# Interface edits to a nanobody designed against a NADAR family protein

Target, a NADAR family protein: MQNAKVIDFFDGEWKYLSNFYGGPIIYNCLKYGTVEAAFQAQKTLLKNVQFEFTLMTAPQAKRAGRKVLLRRDWNEVKDKIMEDLVRLKFQIPKYREVLLSTGDAELVEGNWWKDTYWGVCAGIGHNKLGKILMKIRSELRRS

Starting nanobody (VHH): QVQLQESGGGLVQPGGSLRLSCAASGTTISKLNMGWYRQAPGKERELVASIFTSGITLYAESVEGRFTISRDNVKNTLYLQMNSLKPEDTAMYYCRDILSDSWGQGTQVTVSS

Co-folded model of the target and the binder:
Amino acid sequence: MQNAKVIDFFDGEWKYLSNFYGGPIIYNCLKYGTVEAAFQAQKTLLKNVQFEFTLMTAPQAKRAGRKVLLRRDWNEVKDKIMEDLVRLKFQIPKYREVLLSTGDAELVEGNWWKDTYWGVCAGIGHNKLGKILMKIRSELRRS
Amino acid sequence: QVQLQESGGGLVQPGGSLRLSCAASGTTISKLNMGWYRQAPGKERELVASIFTSGITLYAESVEGRFTISRDNVKNTLYLQMNSLKPEDTAMYYCRDILSDSWGQGTQVTVSS
């Protein structure tokens, strides 16, 4: 048995746990290259602007998302949207295999860019993405 | 099918400015998601700037604050205004219709050291 482990950065062999890698993601009839692009697109309800995110890489989408006028209910829906998108990604067999291979390891989205909502920076953060990943890992084991 | 023709390149001293043009035909440029790309010798082609139909613009980190992408819908022309040019900006510059993956033939920009 492997010792209990913490996976605290989503790089190297674990890069497909990151929203920046892996796809495509089909959500509400639009095909995005990554979870990141799909997530940033949902900051607006305008379908024509959402379509533009299907043409972007994850870094481009992150930057463009800072320029989008936020829908009024963003803070109320963003967690559910993130969970739904991540669930779609890990239904893809290649990425499902990677997530399941993490065993019972604690999954932490460590980062240096000070994201303490979705991840952890310098030991501080809610790690909501890591929690979503562990929840989906458990769901996949039951299916 | 869209056809694209770049112009406006040339030789310029460091700190100088150039404006590149990309004349489009075959469709209306305001309906296109467009980009400027560049390729220096021995390097891969890289995105410099994009403009989307919504008006959202994106820039490579290396050019942000110095370059400006814009379009003139009357002239059906895409522009790249390049200010504060550096030797590392030396490259062949191309315009592209992102969705159709149509490219122009390129225009050379050389920033002499």
């Amino acid at each position: 048995m492997q010792n209990a482990k913490v996976i605290d950065f989503f790089d190297g062999e674990w890069k497909y746990l990151s929203n920046f890698y892996g796809g495509p993601i089909i959500y509400n009839c639009l095909k995005y290259g990554t979870v990141e692009a799909a997530f940033q697109a949902q900051k607006t309800l305008l379908k024509n602007v959402q379509f533009e995110f299907t043409l972007m890489t994850a870094p481009q989408a992150k930057r463009a998302g800072r320029k989008v006028l936020l829908r009024r209910d963003w803070n109320e829906v963003k967690d559910k949207i993130m969970e739904d998108l991540v669930r779609l990604k890990f239904q893809i067999p290649k990425y499902r295999e990677v997530l399941l291979s993490t065993g019972d390891a604690e999954l932490v989205e460590g980062n240096w860019w000070k994201d303490t909502y979705w991840g952890v920076c310098a030991g501080i953060g809610h790690n909501k993405l890591g929690k979503i990943l562990m929840k989906i890992r458990s769901e996949l084991r039951r299916s | 099918q869209v056809q694209l023709q770049e112009s406006g390149g040339g030789l310029v001293q460091p700190g100088g400015s150039l404006r590149l043009s990309c004349a489009a035909s075959g469709t209306t440029i305001s309906k296109l998601n467009m980009g400027w790309y560049r390729q220096a010798p021995g390097k891969e082609r890289e995105l410099v700037a994009s403009i989307f139909t919504s008006g959202i613009t994106l820039y490579a980190e290396s050019v942000e604050g110095r370059f400006t992408i814009s379009r003139d819908n009357v002239k059906n022309t895409l522009y790249l205004q390049m200010n504060s040019l550096k030797p590392e900006d030396t490259a062949m510059y191309y315009c592209r219709d992102i969705l159709s993956d149509s490219w122009g033939q390129g225009t050379q920009v050389t920033v002499s050291s």

The modelled site was largely helical and included target residues E52, L55, M56, Q60, R63, A64 and K67. Residues are numbered sequentially along each chain, not by an antibody convention.

The binder engaged the site mainly through its CDR2 loop. Binder F52 lay against target E52, L55 and M56, and binder L58 against target M56, Q60, R63 and A64. Binder T53 and S54 hydrogen-bonded to target E52, while binder T57 made a backbone hydrogen bond with target K67. Binder N33 in CDR1 and L99 in CDR3 both rested on target L55.

All structures were predicted, and every effect on binding was judged from the modelled interface rather than measured.

## Trial 1. F52L and L58A

The calculation strongly disfavored F52L with L58A relative to the starting design, which remained the current lead. Both original side chains had touched target M56, and together they covered a patch from target E52 to A64. The variant could not be placed reliably. Smaller side chains probably left less nonpolar surface buried, although the two effects were not separated.

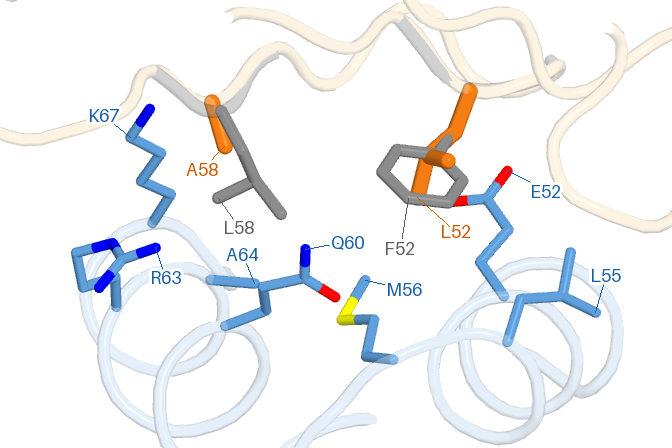
Binder F52L and L58A overlaid on the earlier pose, with old side chains in gray, new ones in orange and target residues, including L55, M56 and Q60, in blue. Throughout, dashed lines are the polar contacts of just the one model drawn; the text counts only contacts that most of the models share.

## Trial 2. F52S and S54Y

Pairing F52S with S54Y was heavily disfavored. The edits removed the binder's aromatic ring from target L55 and M56 and replaced a small hydrogen-bonding partner of target E52 with a bulky one. No dependable pose emerged, so lost packing and crowding both remained possible causes.

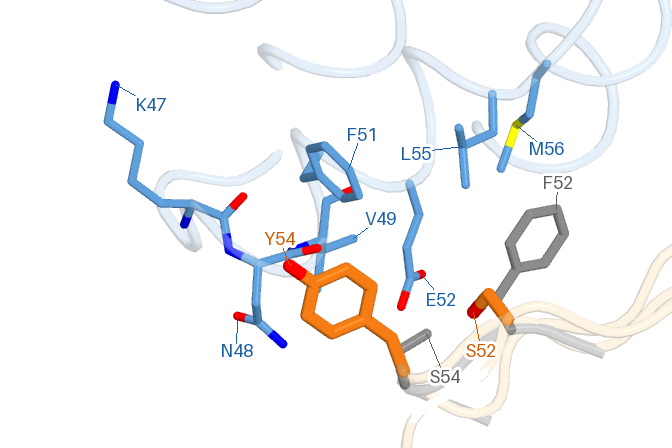
Binder F52S and S54Y superimposed on the earlier pose, near target E52, L55 and M56.

## Trial 3. L58M

The single edit L58M was disfavored by a wide margin. Leucine had fitted against target M56, Q60, R63 and A64, whereas the methionine variant's placement was uncertain. Because both residues are nonpolar and similar in size, the result suggested that leucine's branched shape mattered.

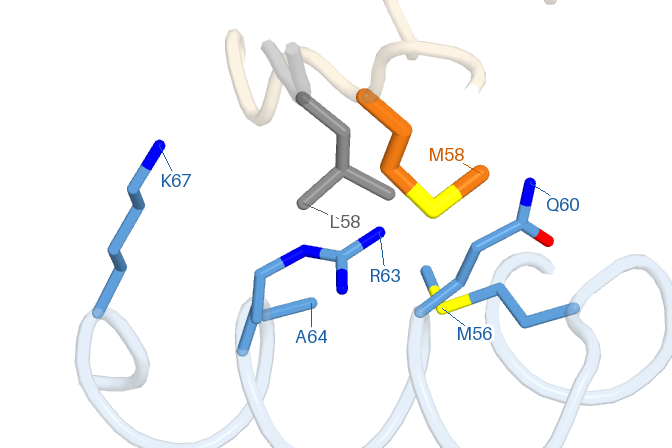
Binder L58M beside target M56, Q60, R63 and A64.

## Trial 4. T53V

T53V was favored by the calculation, and the variant became the current lead. Threonine had hydrogen-bonded to target E52, and valine kept a link to that residue through a backbone hydrogen bond. Valine has threonine's branched shape with a methyl group in place of the hydroxyl, so the hydroxyl appeared dispensable. The contacts did not show why its removal helped.

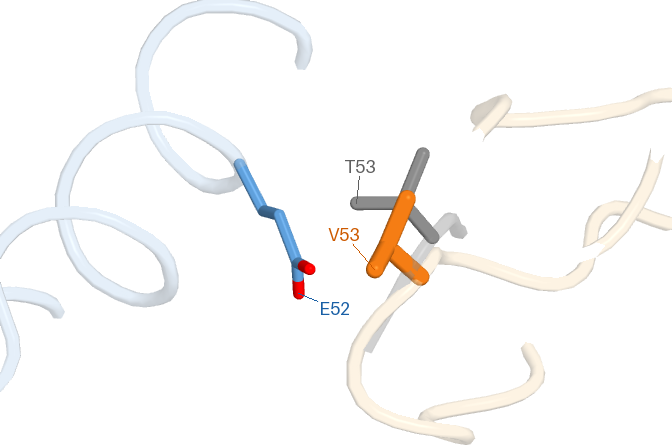
Binder T53V next to target E52.

## Trial 5. L99Y

Added to the current lead, which now carried V53, L99Y was strongly disfavored. The CDR3 leucine had made a nonpolar contact with target L55, but the tyrosine variant had no trustworthy pose. A larger, rigid ring with a polar tip may have fitted poorly there.

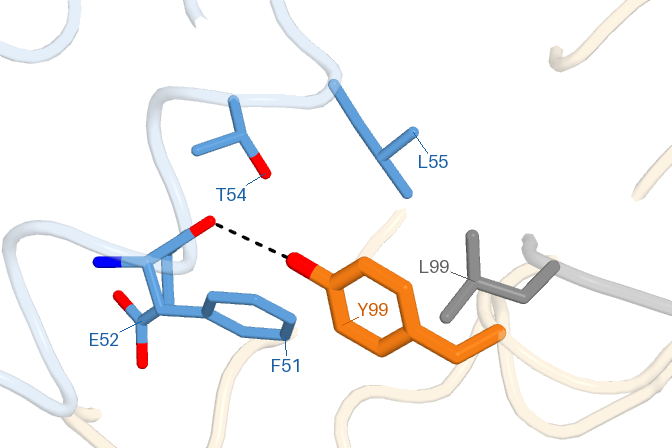
Binder L99Y with target F51, E52, T54 and L55.

## Trial 6. I56Y and L58F

The combination of I56Y and L58F was sharply disfavored. Binder I56 had only grazed target V49, E52, A64, K67 and V68, while binder L58 sat against target M56, Q60 and A64 in the current lead. The new contacts could not be established. Either aromatic ring might have crowded the surface around target A64.

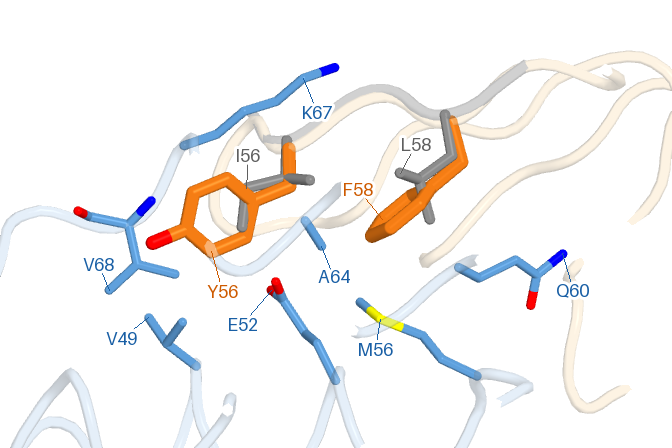
Binder I56Y and L58F laid over the earlier pose, with target V49, M56, Q60, A64 and K67.

## Trial 7. L58W

The calculation heavily disfavored L58W. Leucine's contacts with target M56, Q60 and A64 gave way to an ill-defined complex. Tryptophan may have been too large, although the methionine result pointed to a requirement for shape as well as size.

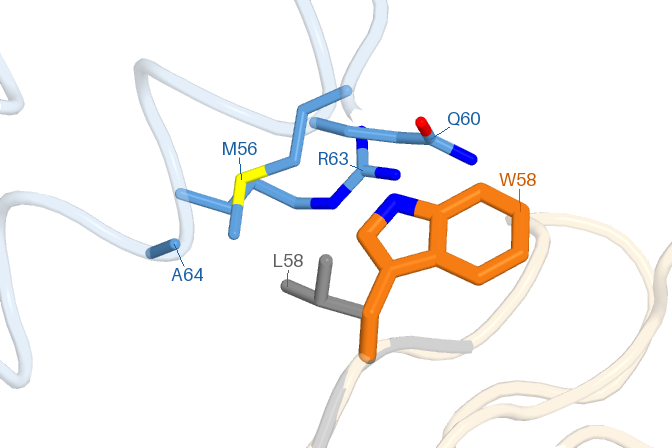
Binder L58W overlaid on the earlier pose, beside target M56, Q60, R63 and A64.

## Trial 8. N33M and I56P

Together, N33M and I56P were strongly disfavored. Binder N33 had leaned on target L55 and binder I56 had made only light contact, but the variant could not be positioned with confidence. Proline restricts the backbone and lacks an amide hydrogen, so it could have distorted CDR2. The longer methionine could equally have disturbed the CDR1 contact.

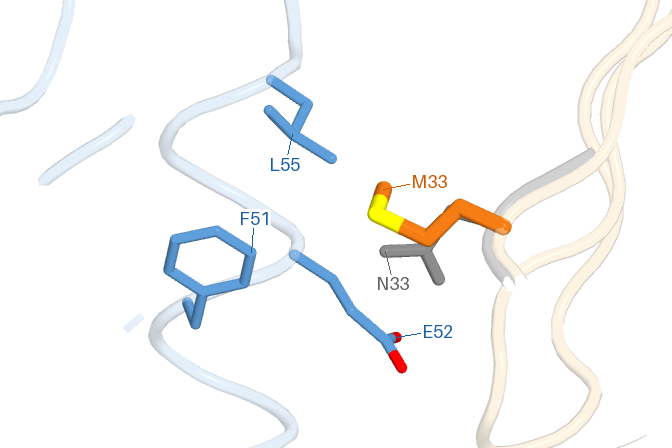
Binder N33M superimposed on the earlier pose, near target F51, E52 and L55.

## Trial 9. S54R

S54R was disfavored by a large margin. Serine had been hydrogen-bonded to target E52, in part through the backbone. Arginine can in principle form a salt bridge with glutamate, yet no reliable arrangement was found. The short reach of serine probably suited this spot better than a long, charged side chain.

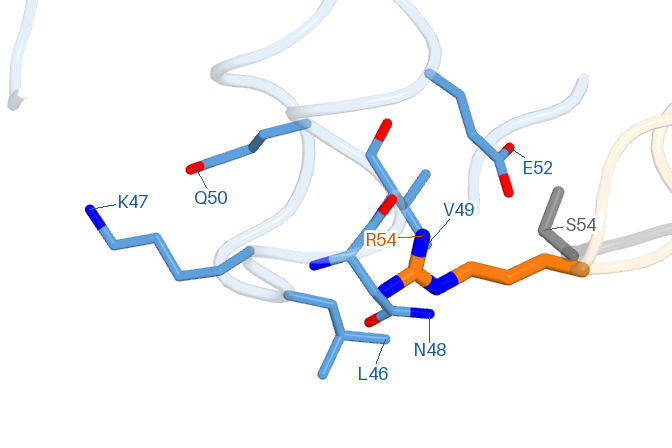
Binder S54R laid over the earlier pose, with target K47, N48, V49 and E52.

## Trial 10. F52M and I56V

The variant carrying F52M and I56V was heavily disfavored. It lost the ring that had rested on target E52, L55 and M56, shortened the lightly engaged isoleucine, and lacked a well-defined pose. Keeping both binder positions nonpolar was evidently insufficient, though neither edit could be singled out.

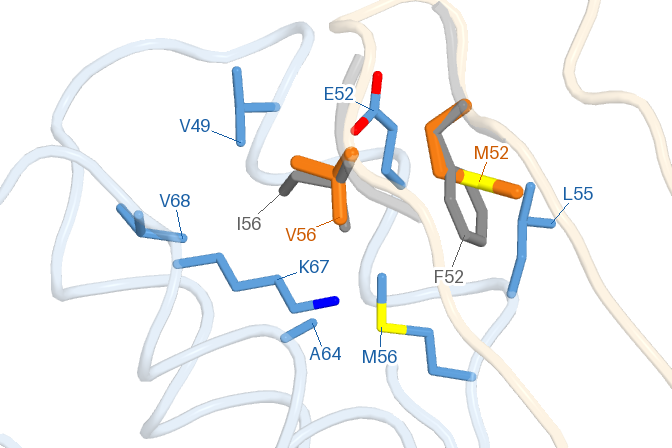
Binder F52M and I56V overlaid on the earlier pose, near target E52, L55, M56 and V68.

## Trial 11. I56K

On its own, I56K was strongly disfavored by the calculation. Isoleucine had brushed a partly nonpolar patch that included target V49, A64 and V68, and the lysine's contacts remained unresolved. A positive charge may have been costly there, particularly near target K67. Light contact thus did not mean that a position was free to vary.

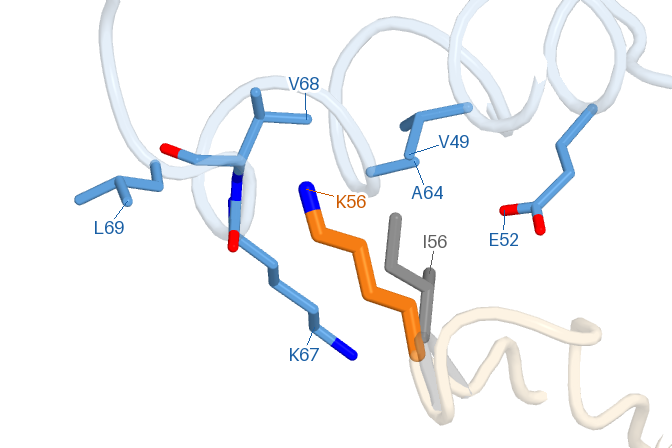
Binder I56K superimposed on the earlier pose, among target V49, E52, A64, K67 and V68.

## Trial 12. F52V and T57W

The calculation sharply disfavored F52V combined with T57W. Binder F52 had covered target E52, L55 and M56, and binder T57 had formed the backbone hydrogen bond with target K67. With no credible pose for the variant, the cause was uncertain. Valine may have been too short to replace the ring, or tryptophan may have displaced the backbone.

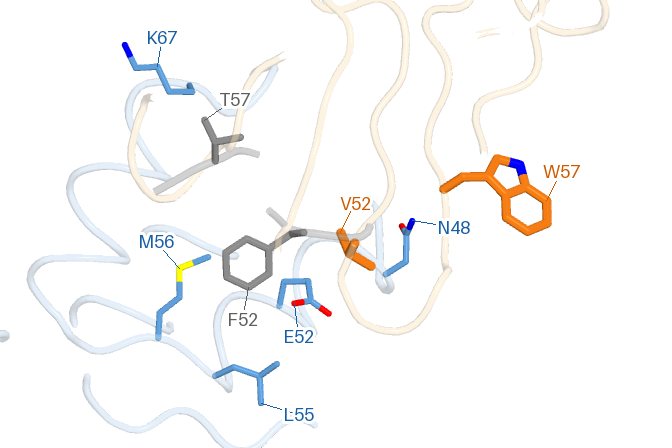
Binder F52V and T57W with target E52, L55, M56 and K67.

## Trial 13. F52Y

F52Y alone was disfavored by a wide margin. Phenylalanine had nestled against target E52, L55 and M56, whereas the tyrosine variant was not placed dependably. The edit kept the ring and added only a hydroxyl, and the contacts did not explain so large an effect.

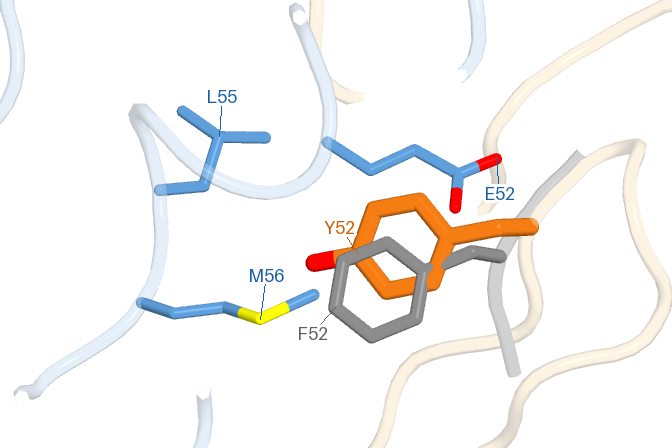
Binder F52Y beside target E52, L55 and M56.

## Trial 14. V53T and I56P

The reversion V53T, made alongside I56P, was strongly disfavored, so the current lead kept V53. That valine had held a backbone hydrogen bond with target E52, and binder I56 had skimmed the surface nearby. The variant's pose was uncertain. Since threonine had been compatible with a defined pose in the starting design, proline was the likelier cause, but it was not tested alone.

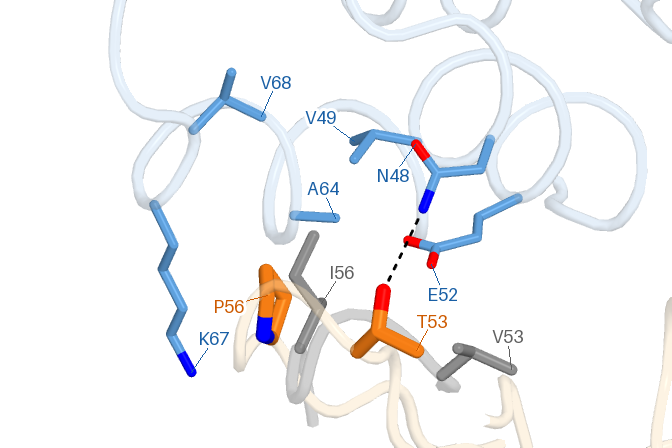
Binder V53T and I56P near target V49, E52, A64 and K67.

## Trial 15. L58F

As a single edit, L58F was heavily disfavored. No reliable contacts replaced those of leucine with target M56, Q60 and A64. This edit could therefore have accounted for trial 6 by itself. As with methionine and tryptophan, a different nonpolar shape seemed unable to reproduce leucine's fit.

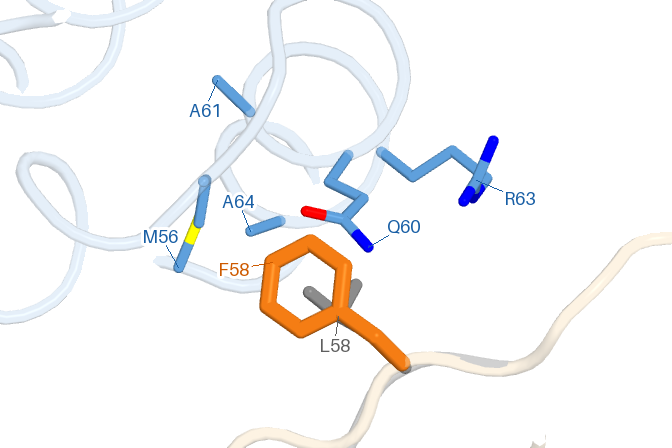
Binder L58F laid over the earlier pose, against target M56, Q60, R63 and A64.

## Trial 16. K31R and F52Y

The calculation favored K31R with F52Y, and both edits joined V53 in the current lead. Binder Y52 lay against target E52, L55 and M56, as phenylalanine had. Neither lysine nor arginine at binder position 31, in CDR1, touched the target consistently.

Only K31R distinguished this variant from that of trial 13, so it changed how the tyrosine design fared, for reasons the contacts did not reveal. An indirect effect on the binder's loops was possible. K31R was not tried alone, leaving open whether tyrosine added anything.

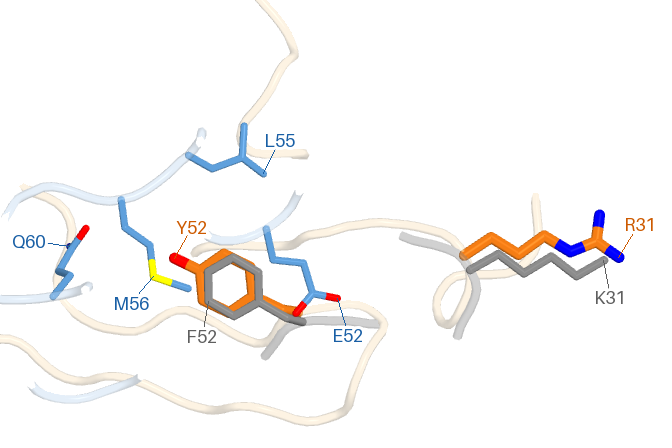
Binder K31R and F52Y with target E52, L55, M56 and Q60.

## The resulting design

The best design came from trial 16 and carried K31R, F52Y and T53V. The calculation strongly favored it over the starting design, although confidence in its predicted interface was only moderate. The starting contacts were largely preserved, and binder L99 now reached target F51 as well as L55.

Final nanobody: QVQLQESGGGLVQPGGSLRLSCAASGTTISRLNMGWYRQAPGKERELVASIYVSGITLYAESVEGRFTISRDNVKNTLYLQMNSLKPEDTAMYYCRDILSDSWGQGTQVTVSS

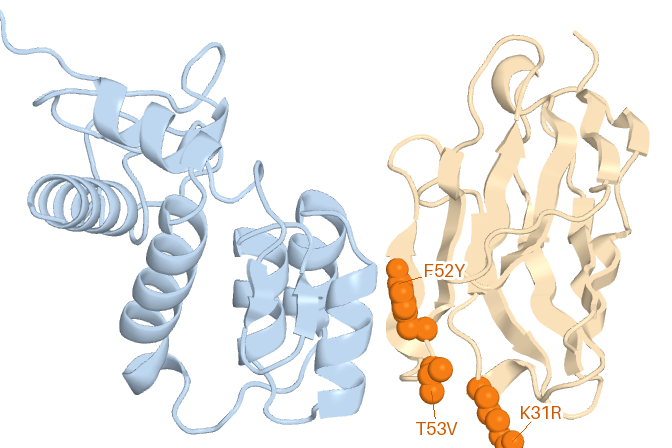
The whole final complex, with the target in pale blue, the binder in pale orange and side chains that differ from the start as orange spheres.

## What this target wants from a binder

The predictions favored an interface carried by CDR2, with an aromatic ring at binder position 52 against target E52, L55 and M56. Phenylalanine served there, while tyrosine was favored only alongside binder R31. At binder position 58, facing target M56, Q60, R63 and A64, leucine was preferred to methionine, phenylalanine and tryptophan.

Compact residues supplied the modelled hydrogen bonds: binder V53 and S54 to target E52, and binder T57 to target K67. Favored designs also kept binder N33 and L99 against target L55, along with the lightly touching, nonpolar binder I56.

On the binder, the predictions argued against bulky residues at position 54, lysine at 56 and tyrosine at 99. Nonaromatic residues at 52, methionine at 33, proline, tyrosine or valine at 56, and tryptophan at 57 appeared only in disfavored pairs, so the case against each was less direct.